The target is a nuclear transport factor 2 family protein from Bacteroidota.

Target sequence: MDKRAIAEAFSTGNFEPCLPYVTQETIWNTPGEQYLTGKGEIEAFCRTIAAYFASVTTDFRQLGVIEDDSGVAINGTAEFIRDGQLVSRASSCDVYRFDESNRIISIHSYCITERETPMSKKQPA

Starting minibinder: SKKEKARRLLRLIRELKRLVKKEDKAAREMLDVIAEQLKLVLEEGKLGSLNAAEAYFRFYDKVQEDPSREVLEKMEEIRRVIAQ

Computed backbone of the complex, before any changes:
Amino acid sequence: MDKRAIAEAFSTGNFEPCLPYVTQETIWNTPGEQYLTGKGEIEAFCRTIAAYFASVTTDFRQLGVIEDDSGVAINGTAEFIRDGQLVSRASSCDVYRFDESNRIISIHSYCITERETPMSKKQPA
Amino acid sequence: SKKEKARRLLRLIRELKRLVKKEDKAAREMLDVIAEQLKLVLEEGKLGSLNAAEAYFRFYDKVQEDPSREVLEKMEEIRRVIAQ
Repeated sequence: MDKRAIAEAFSTGNFEPCLPYVTQETIWNTPGEQYLTGKGEIEAFCRTIAAYFASVTTDFRQLGVIEDDSGVAINGTAEFIRDGQLVSRASSCDVYRFDESNRIISIHSYCITERETPMSKKQPA
Repeated sequence: SKKEKARRLLRLIRELKRLVKKEDKAAREMLDVIAEQLKLVLEEGKLGSLNAAEAYFRFYDKVQEDPSREVLEKMEEIRRVIAQ
């Protein structure tokens, strides 16, 4: 897979094709939430996330991609739906860096929940 | 100590799993992954796995929808141990 394809798959929760590109030196930093290092920790977290994704319907929308020779940045939104009801909505930006062999050096994820709860709330003006 | 914290957390994670409905496959899988990391601390001395377990619990906590009172109280207890 090329760098952009790896990043797009990972950012949409399609982790399995990406795992061959994760190494013992790969970091996954989500500031304020988690800092994971190495293939074992990252794969275990991916299993945790995939378990959640199997329990909901995800409506992911990619808003943009910026890339250069060694990196990809992807921003988008996700809506998570269960039994026809919106559970959560989030905006995200994921920044990837790769080595010359397309192995992932780092993933920096910035995730902002647009609502604090899935319960009905007034819309911003 | 980190091993002592991991031992306390593993006990609490197992208690939480007993409170979660067996039909809730996602919750049960997440708790199993957390317990795996805690066992690595205790059985193999992989102290970094404590930080991973805590991160995975934060994700579990974030995605719970309308937990029962018993589940919520156990989650609070786990949060307190993590904060120590």

All structures and binding effects described here were computed, and none was measured.

## F59->I

The first mutant carried F59->I in the binder's third helix, where the phenylalanine lay against the target's F45, T48, I49 and Y52. It was predicted to bind much worse than the starting design, and it could not be placed reliably on the target. Isoleucine is hydrophobic too, but this largely nonpolar patch probably needs the reach and flat face of a ring.

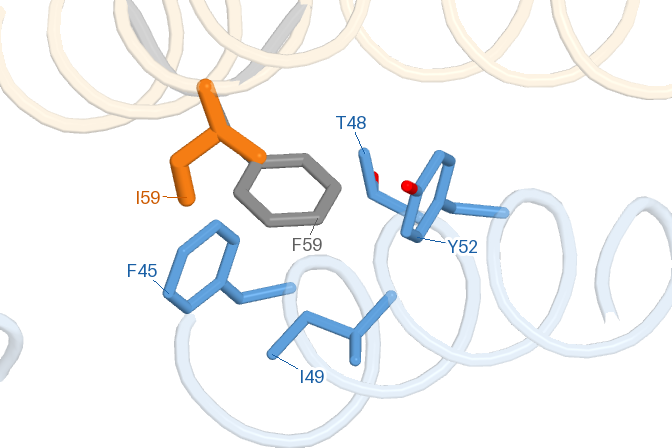
F59->I laid onto the earlier pose beside target F45, T48, I49 and Y52, with the old side chain gray, the new one orange and target residues blue. Throughout, dashed lines are the polar contacts of just the one model drawn; only those that persist from model to model count as bonds in the text.

## A52->K

The binder's A52, also in helix 3, rested against the target's E41. A52->K was computed to be highly unfavorable, leaving the binding mode uncertain. A lysine could in principle pair with that glutamate, but there may simply have been no room for a long side chain.

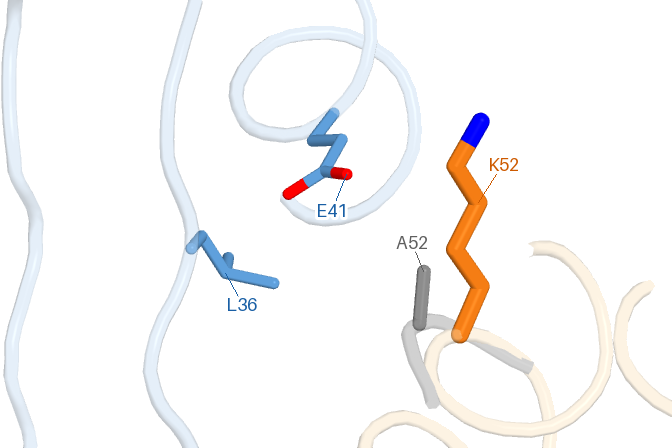
A52->K with target L36 and E41.

## Y56->F and D66->N

The binder's Y56 touched the target's L36, A44 and F45 and hydrogen-bonded to the backbone of E41, while D66 sat in a loop without lasting target contact. Together, Y56->F and D66->N were expected to enhance affinity greatly, and this mutant became the working design.

F56 kept the nonpolar contacts and gave up the hydrogen bond, and N66 stayed off the target. The tyrosine's hydroxyl may have been an awkward fit, or removing the loop's charge may have helped. The pair does not show which swap mattered.

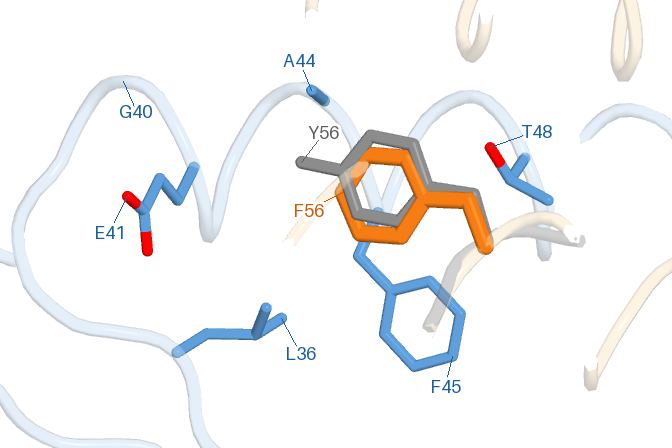
Y56->F among target L36, E41, A44 and F45.

## A52->E

A52->E put an acid in place of the binder alanine that touched the target's E41. The mutant underperformed the working design by a wide margin in silico. E52 still met E41, but the binder shifted and its F56 lost contact with the target's L36. Repulsion may have contributed, though the similar result with lysine points to size as the shared problem.

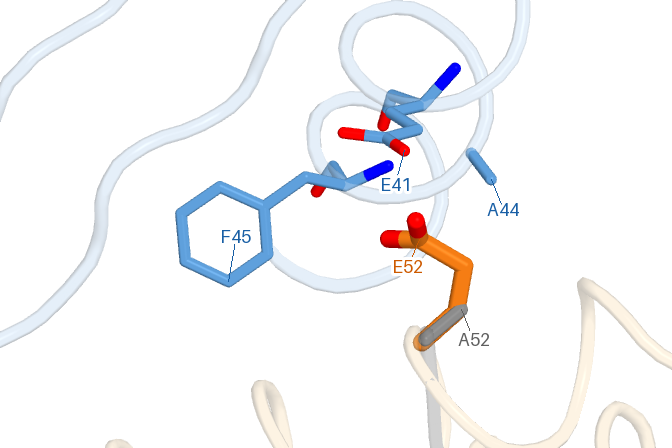
A52->E near target E41, A44 and F45, with the old binder laid onto the new pose.

## E36->Q

In helix 2, the binder's E36 formed a salt bridge with the target's R47. E36->Q was predicted to destabilize the complex. Glutamine still hydrogen-bonded to the arginine, so in this design the loss of charge attraction was the likely cost.

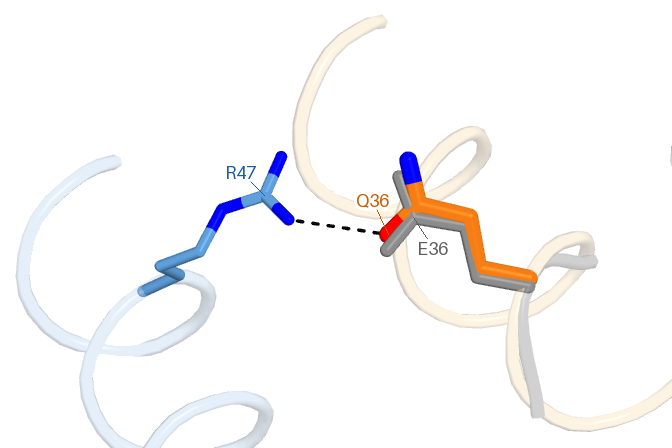
E36->Q with target R47.

## V33->Y

V33->Y enlarged a binder residue in helix 2 that nestled against the target's A44 and R47. Affinity was expected to drop sharply. The tyrosine lay against R47 and T48 instead, and the binder's E29 lost both its contact with target A51 and a salt bridge it had been making to R47. The bulky ring seems to have disturbed the fit of its neighbors.

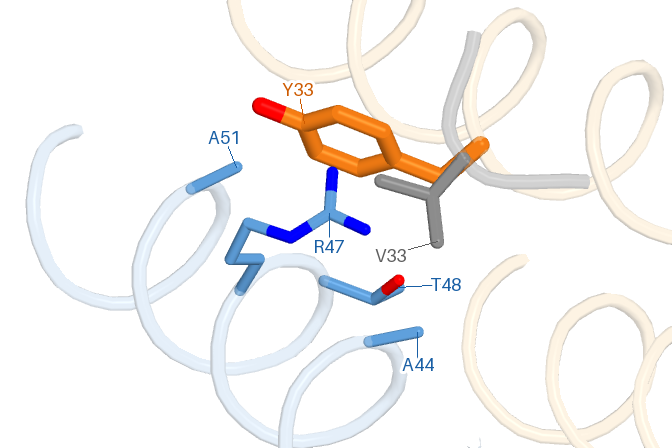
V33->Y among target A44, R47, T48 and A51.

## Q37->N and G48->Q

This mutant combined Q37->N in helix 2 with G48->Q in helix 3. The binder's Q37 grazed the target's E41 and A44, and G48 only brushed E41. The pair was computed to be strongly unfavorable.

N37 retained a faint contact with A44, Q48 stayed marginal to E41, and the binder's V33 came away from target R47. These small changes hardly explain so large an effect, and neither swap can be singled out.

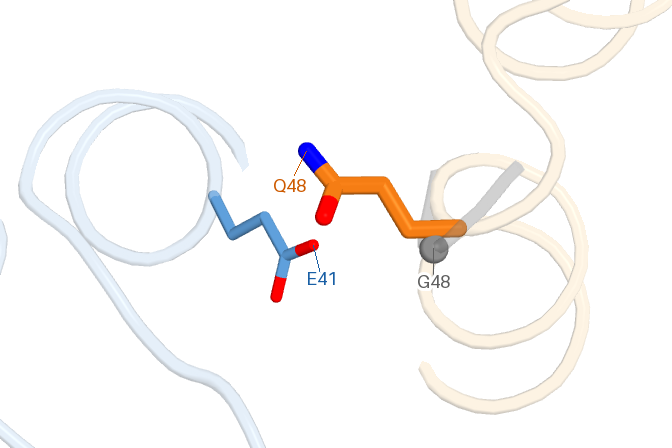
G48->Q beside target E41.

## E29->D

The binder's E29, in helix 2, paired with the target's R47 and leaned on A51. With E29->D, the mutant was predicted to bind worse. Aspartate made no salt bridge and only skimmed A51. It carries the same charge on a side chain one carbon shorter, which suggests that reach was what it lacked.

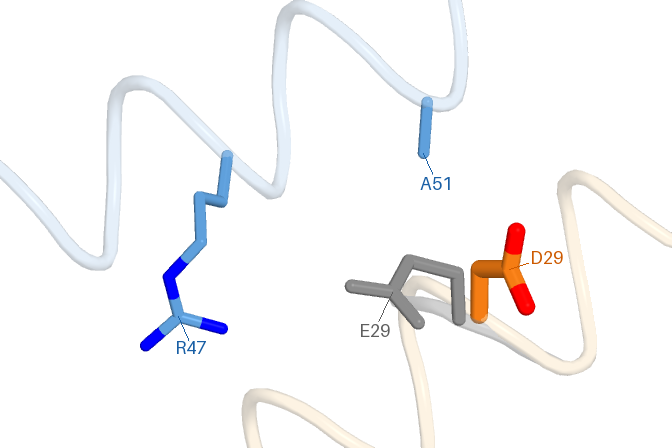
E29->D with target R47 and A51.

## V71->I

V71->I added a carbon to a residue in the binder's fourth helix that had no regular contact with the target. The mutant outperformed the working design in silico and replaced it. I71 also stayed clear of the target, so contacts do not explain the gain, though better packing within the binder is one possibility.

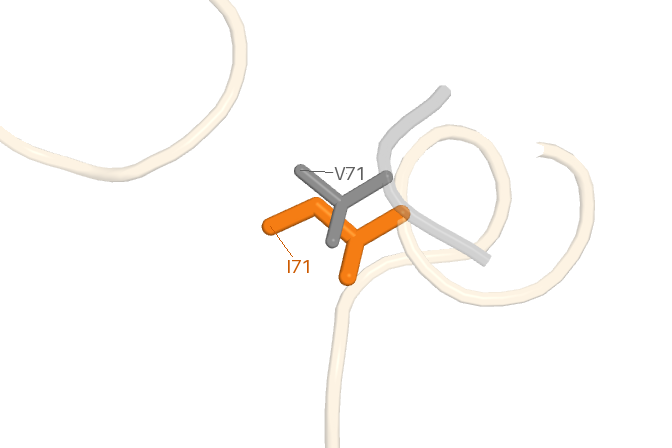
V71->I, with no target residue close enough to be drawn.

## F56->W

The binder's F56 sat against the target's L36, A44 and F45. F56->W was predicted to destabilize the complex severely, and no dependable arrangement of the two proteins emerged. Tryptophan's double ring was probably too large for the space between the binder's helix and the target.

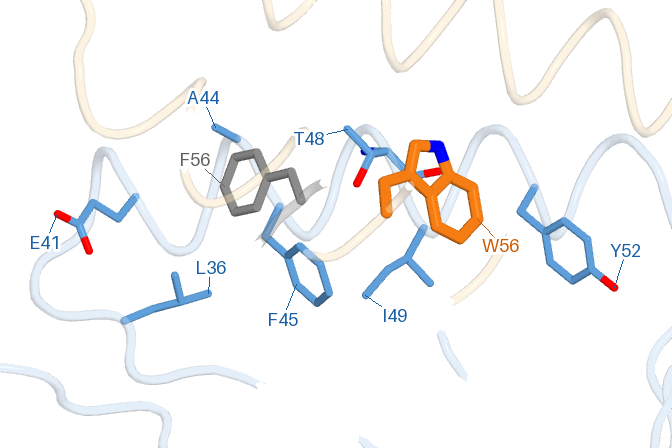
F56->W among target L36, E41, A44 and F45.

## A26->G and A52->I

Two binder alanines changed here, through A26->G and A52->I. A26, in helix 2, lightly touched the target's A51, Y52 and S55, while A52 met E41. The mutant was expected to have much lower affinity, and its position on the target was unresolved.

Crowding by isoleucine would fit the earlier swaps at binder position 52. Glycine also tends to weaken helices, however, so either swap or both could have been responsible.

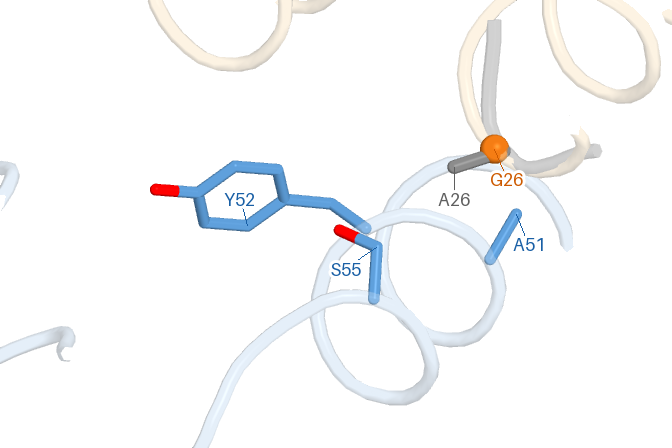
A26->G laid onto the earlier pose near target A51, Y52 and S55.

## E36->Q and Q64->N

E36->Q returned, this time with Q64->N. The binder's E36 was paired with the target's R47, and Q64 lay in a loop with no consistent target contact. The combination underperformed badly in silico and yielded no trustworthy model of the complex. E36->Q had been unfavorable alone, but the working design had since changed, so the steeper fall cannot safely be assigned to Q64->N.

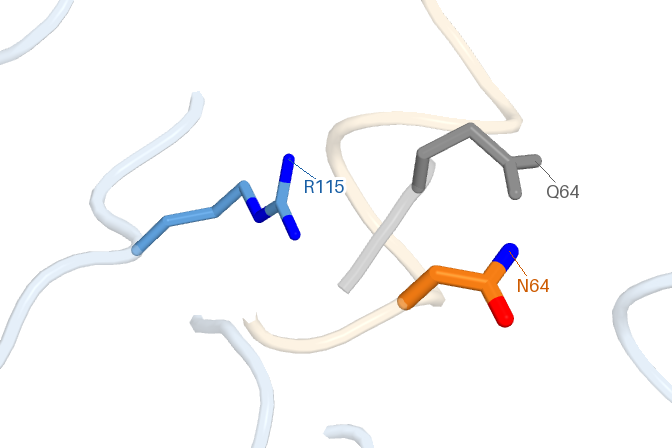
Q64->N laid onto the earlier pose near target R115.

## K62->E

K62->E reversed the charge of a binder lysine in helix 3 that formed a salt bridge with E33, on a strand of the target. The swap was expected to reduce affinity. It left the new glutamate close to E33, presumably turning an attraction into a repulsion.

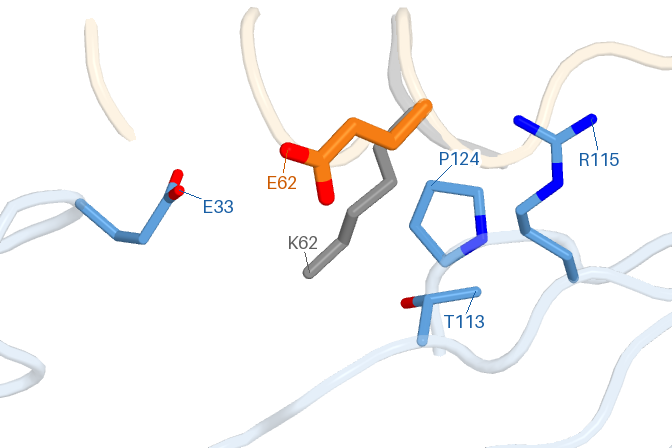
K62->E with target E33, T113 and R115.

## F56->S

F56->S replaced the binder ring that contacted the target's L36, A44 and F45 with a small polar side chain. This mutant was predicted to bind better and became the working design.

S56 touched the target's T48 and hydrogen-bonded to it. Elsewhere, binder Q37 settled against target A44, binder A55 reached target F45, and binder N51 gained a hydrogen bond to target E41, although binder E29 lost its salt bridge to R47. Removing the ring probably let the surrounding residues sit closer, a reading that also fits the poor result with tryptophan.

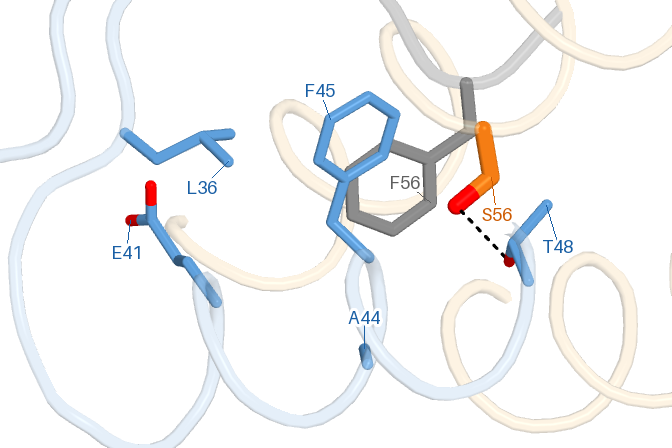
F56->S among target L36, A44, F45 and T48.

## E36->D and R58->N

E36->D and R58->N shortened two binder side chains. E36 had its salt bridge to the target's R47, and R58, in helix 3, hydrogen-bonded to the backbone of target E33. Predicted binding was essentially unchanged, and the working design was kept.

D36 no longer held on to the target, and N58 only grazed E33. Both original interactions were apparently dispensable here, unless the swaps had offsetting effects. That tempers the lesson of E36->Q, which was tried while the binder still had F56.

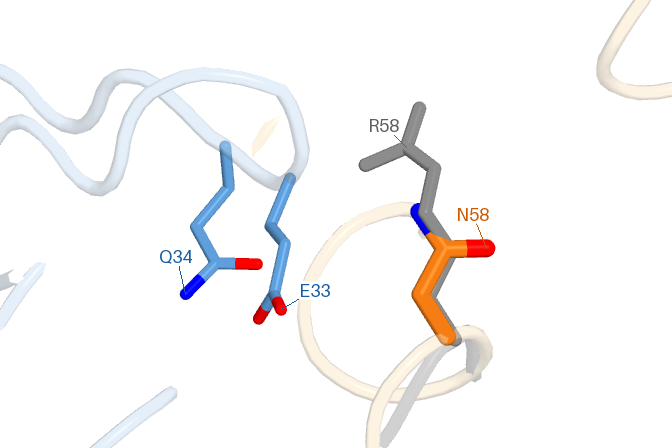
R58->N with target E33 and Q34.

## K62->H and E65->Y

The binder's K62 was paired with the target's E33, while its loop residue E65 paired with target R82 and touched V87. With K62->H and E65->Y, the mutant performed about as well as the working design in silico and was not carried forward.

Both salt bridges disappeared, as did the hydrogen bonds from binder N51 to target E41 and the Y35 backbone. However, H62 lay against the target's T113 and hydrogen-bonded to it, and Y65 kept the contact with V87. The new interactions may have balanced the losses.

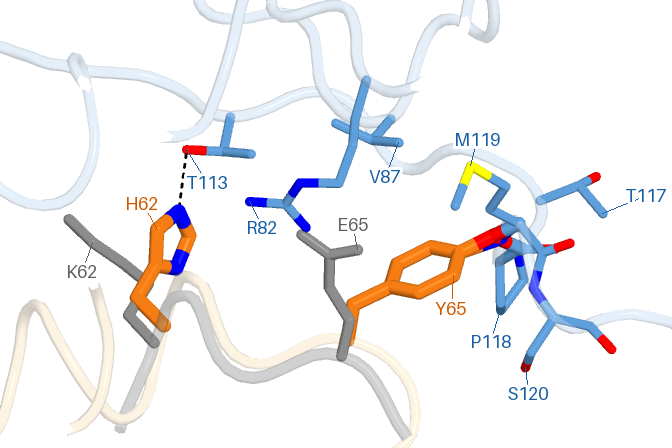
K62->H and E65->Y with target R82, V87 and T113.

## S56->D

S56->D introduced a charge where the binder's serine touched and hydrogen-bonded to the target's T48. The swap was computed to be unfavorable. Aspartate kept the hydrogen bond and contacted target F45, and binder E29 regained its salt bridge to R47. However, the binder's N51 lost its bond to E41, and A55 lost F45. A charge beside that aromatic ring was probably costly and may have undone the closer fit that serine allowed.

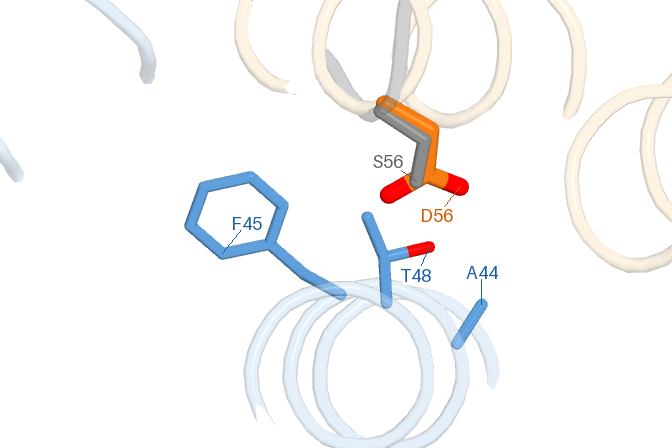
S56->D with target A44, F45 and T48.

## V63->I

At the end of helix 3, the binder's V63 rested on the target's Y52. V63->I was predicted to make no real difference to binding, so valine stayed. Isoleucine touched the same tyrosine, suggesting that its extra carbon was tolerated but added little.

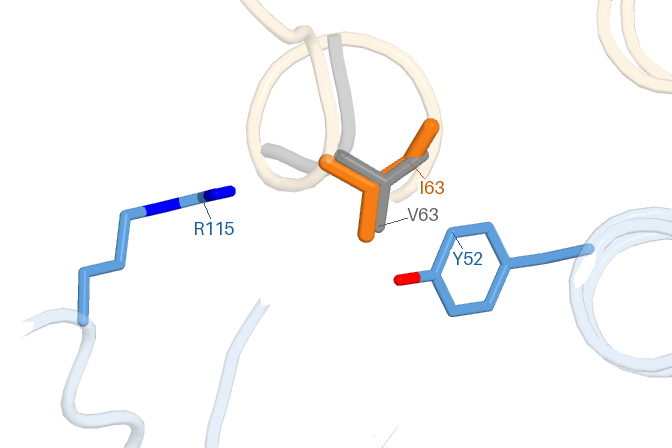
V63->I with target Y52 and R115.

## What the predictions favor

The best design overall was the F56->S mutant, which differed from the start by Y56->S, D66->N and V71->I. It was predicted to bind much better than the starting design, with a confidently modelled interface.

Final sequence: SKKEKARRLLRLIRELKRLVKKEDKAAREMLDVIAEQLKLVLEEGKLGSLNAAEASFRFYDKVQENPSREILEKMEEIRRVIAQ

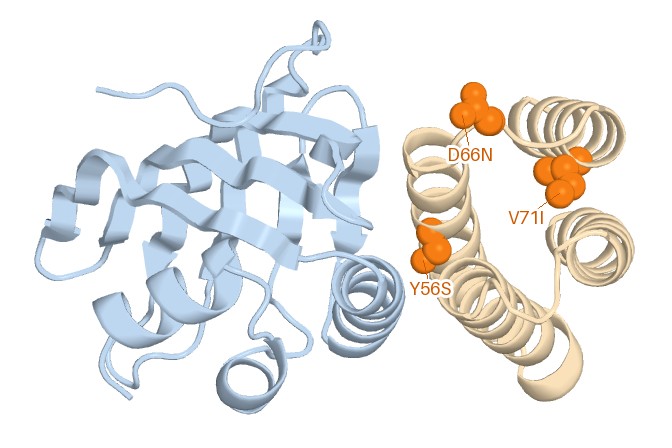
The final complex, with the target pale blue, the binder pale orange and side chains that differ from the start as orange spheres.

The predictions favor a binder whose second and third helices fit closely against the target's helical surface from E41 to Y52. At the center, they favor an aromatic ring at binder position 59 to cover target F45, T48, I49 and Y52, flanked by M30 and by valine or isoleucine at 63. Nearby binder positions did best with small side chains: alanine at 52, valine at 33, and an uncharged serine at 56 that could hydrogen-bond to target T48. Away from the interface, the models preferred isoleucine at binder position 71.

Around the edge, the predictions favor glutamates at binder positions 29 and 36, near target R47, and no acid at 62, near target E33. Individual salt bridges appeared negotiable, since several were lost without a net predicted cost. The things to avoid are losing the ring at binder position 59, adding bulk at 33 or 52, and placing tryptophan or aspartate at 56.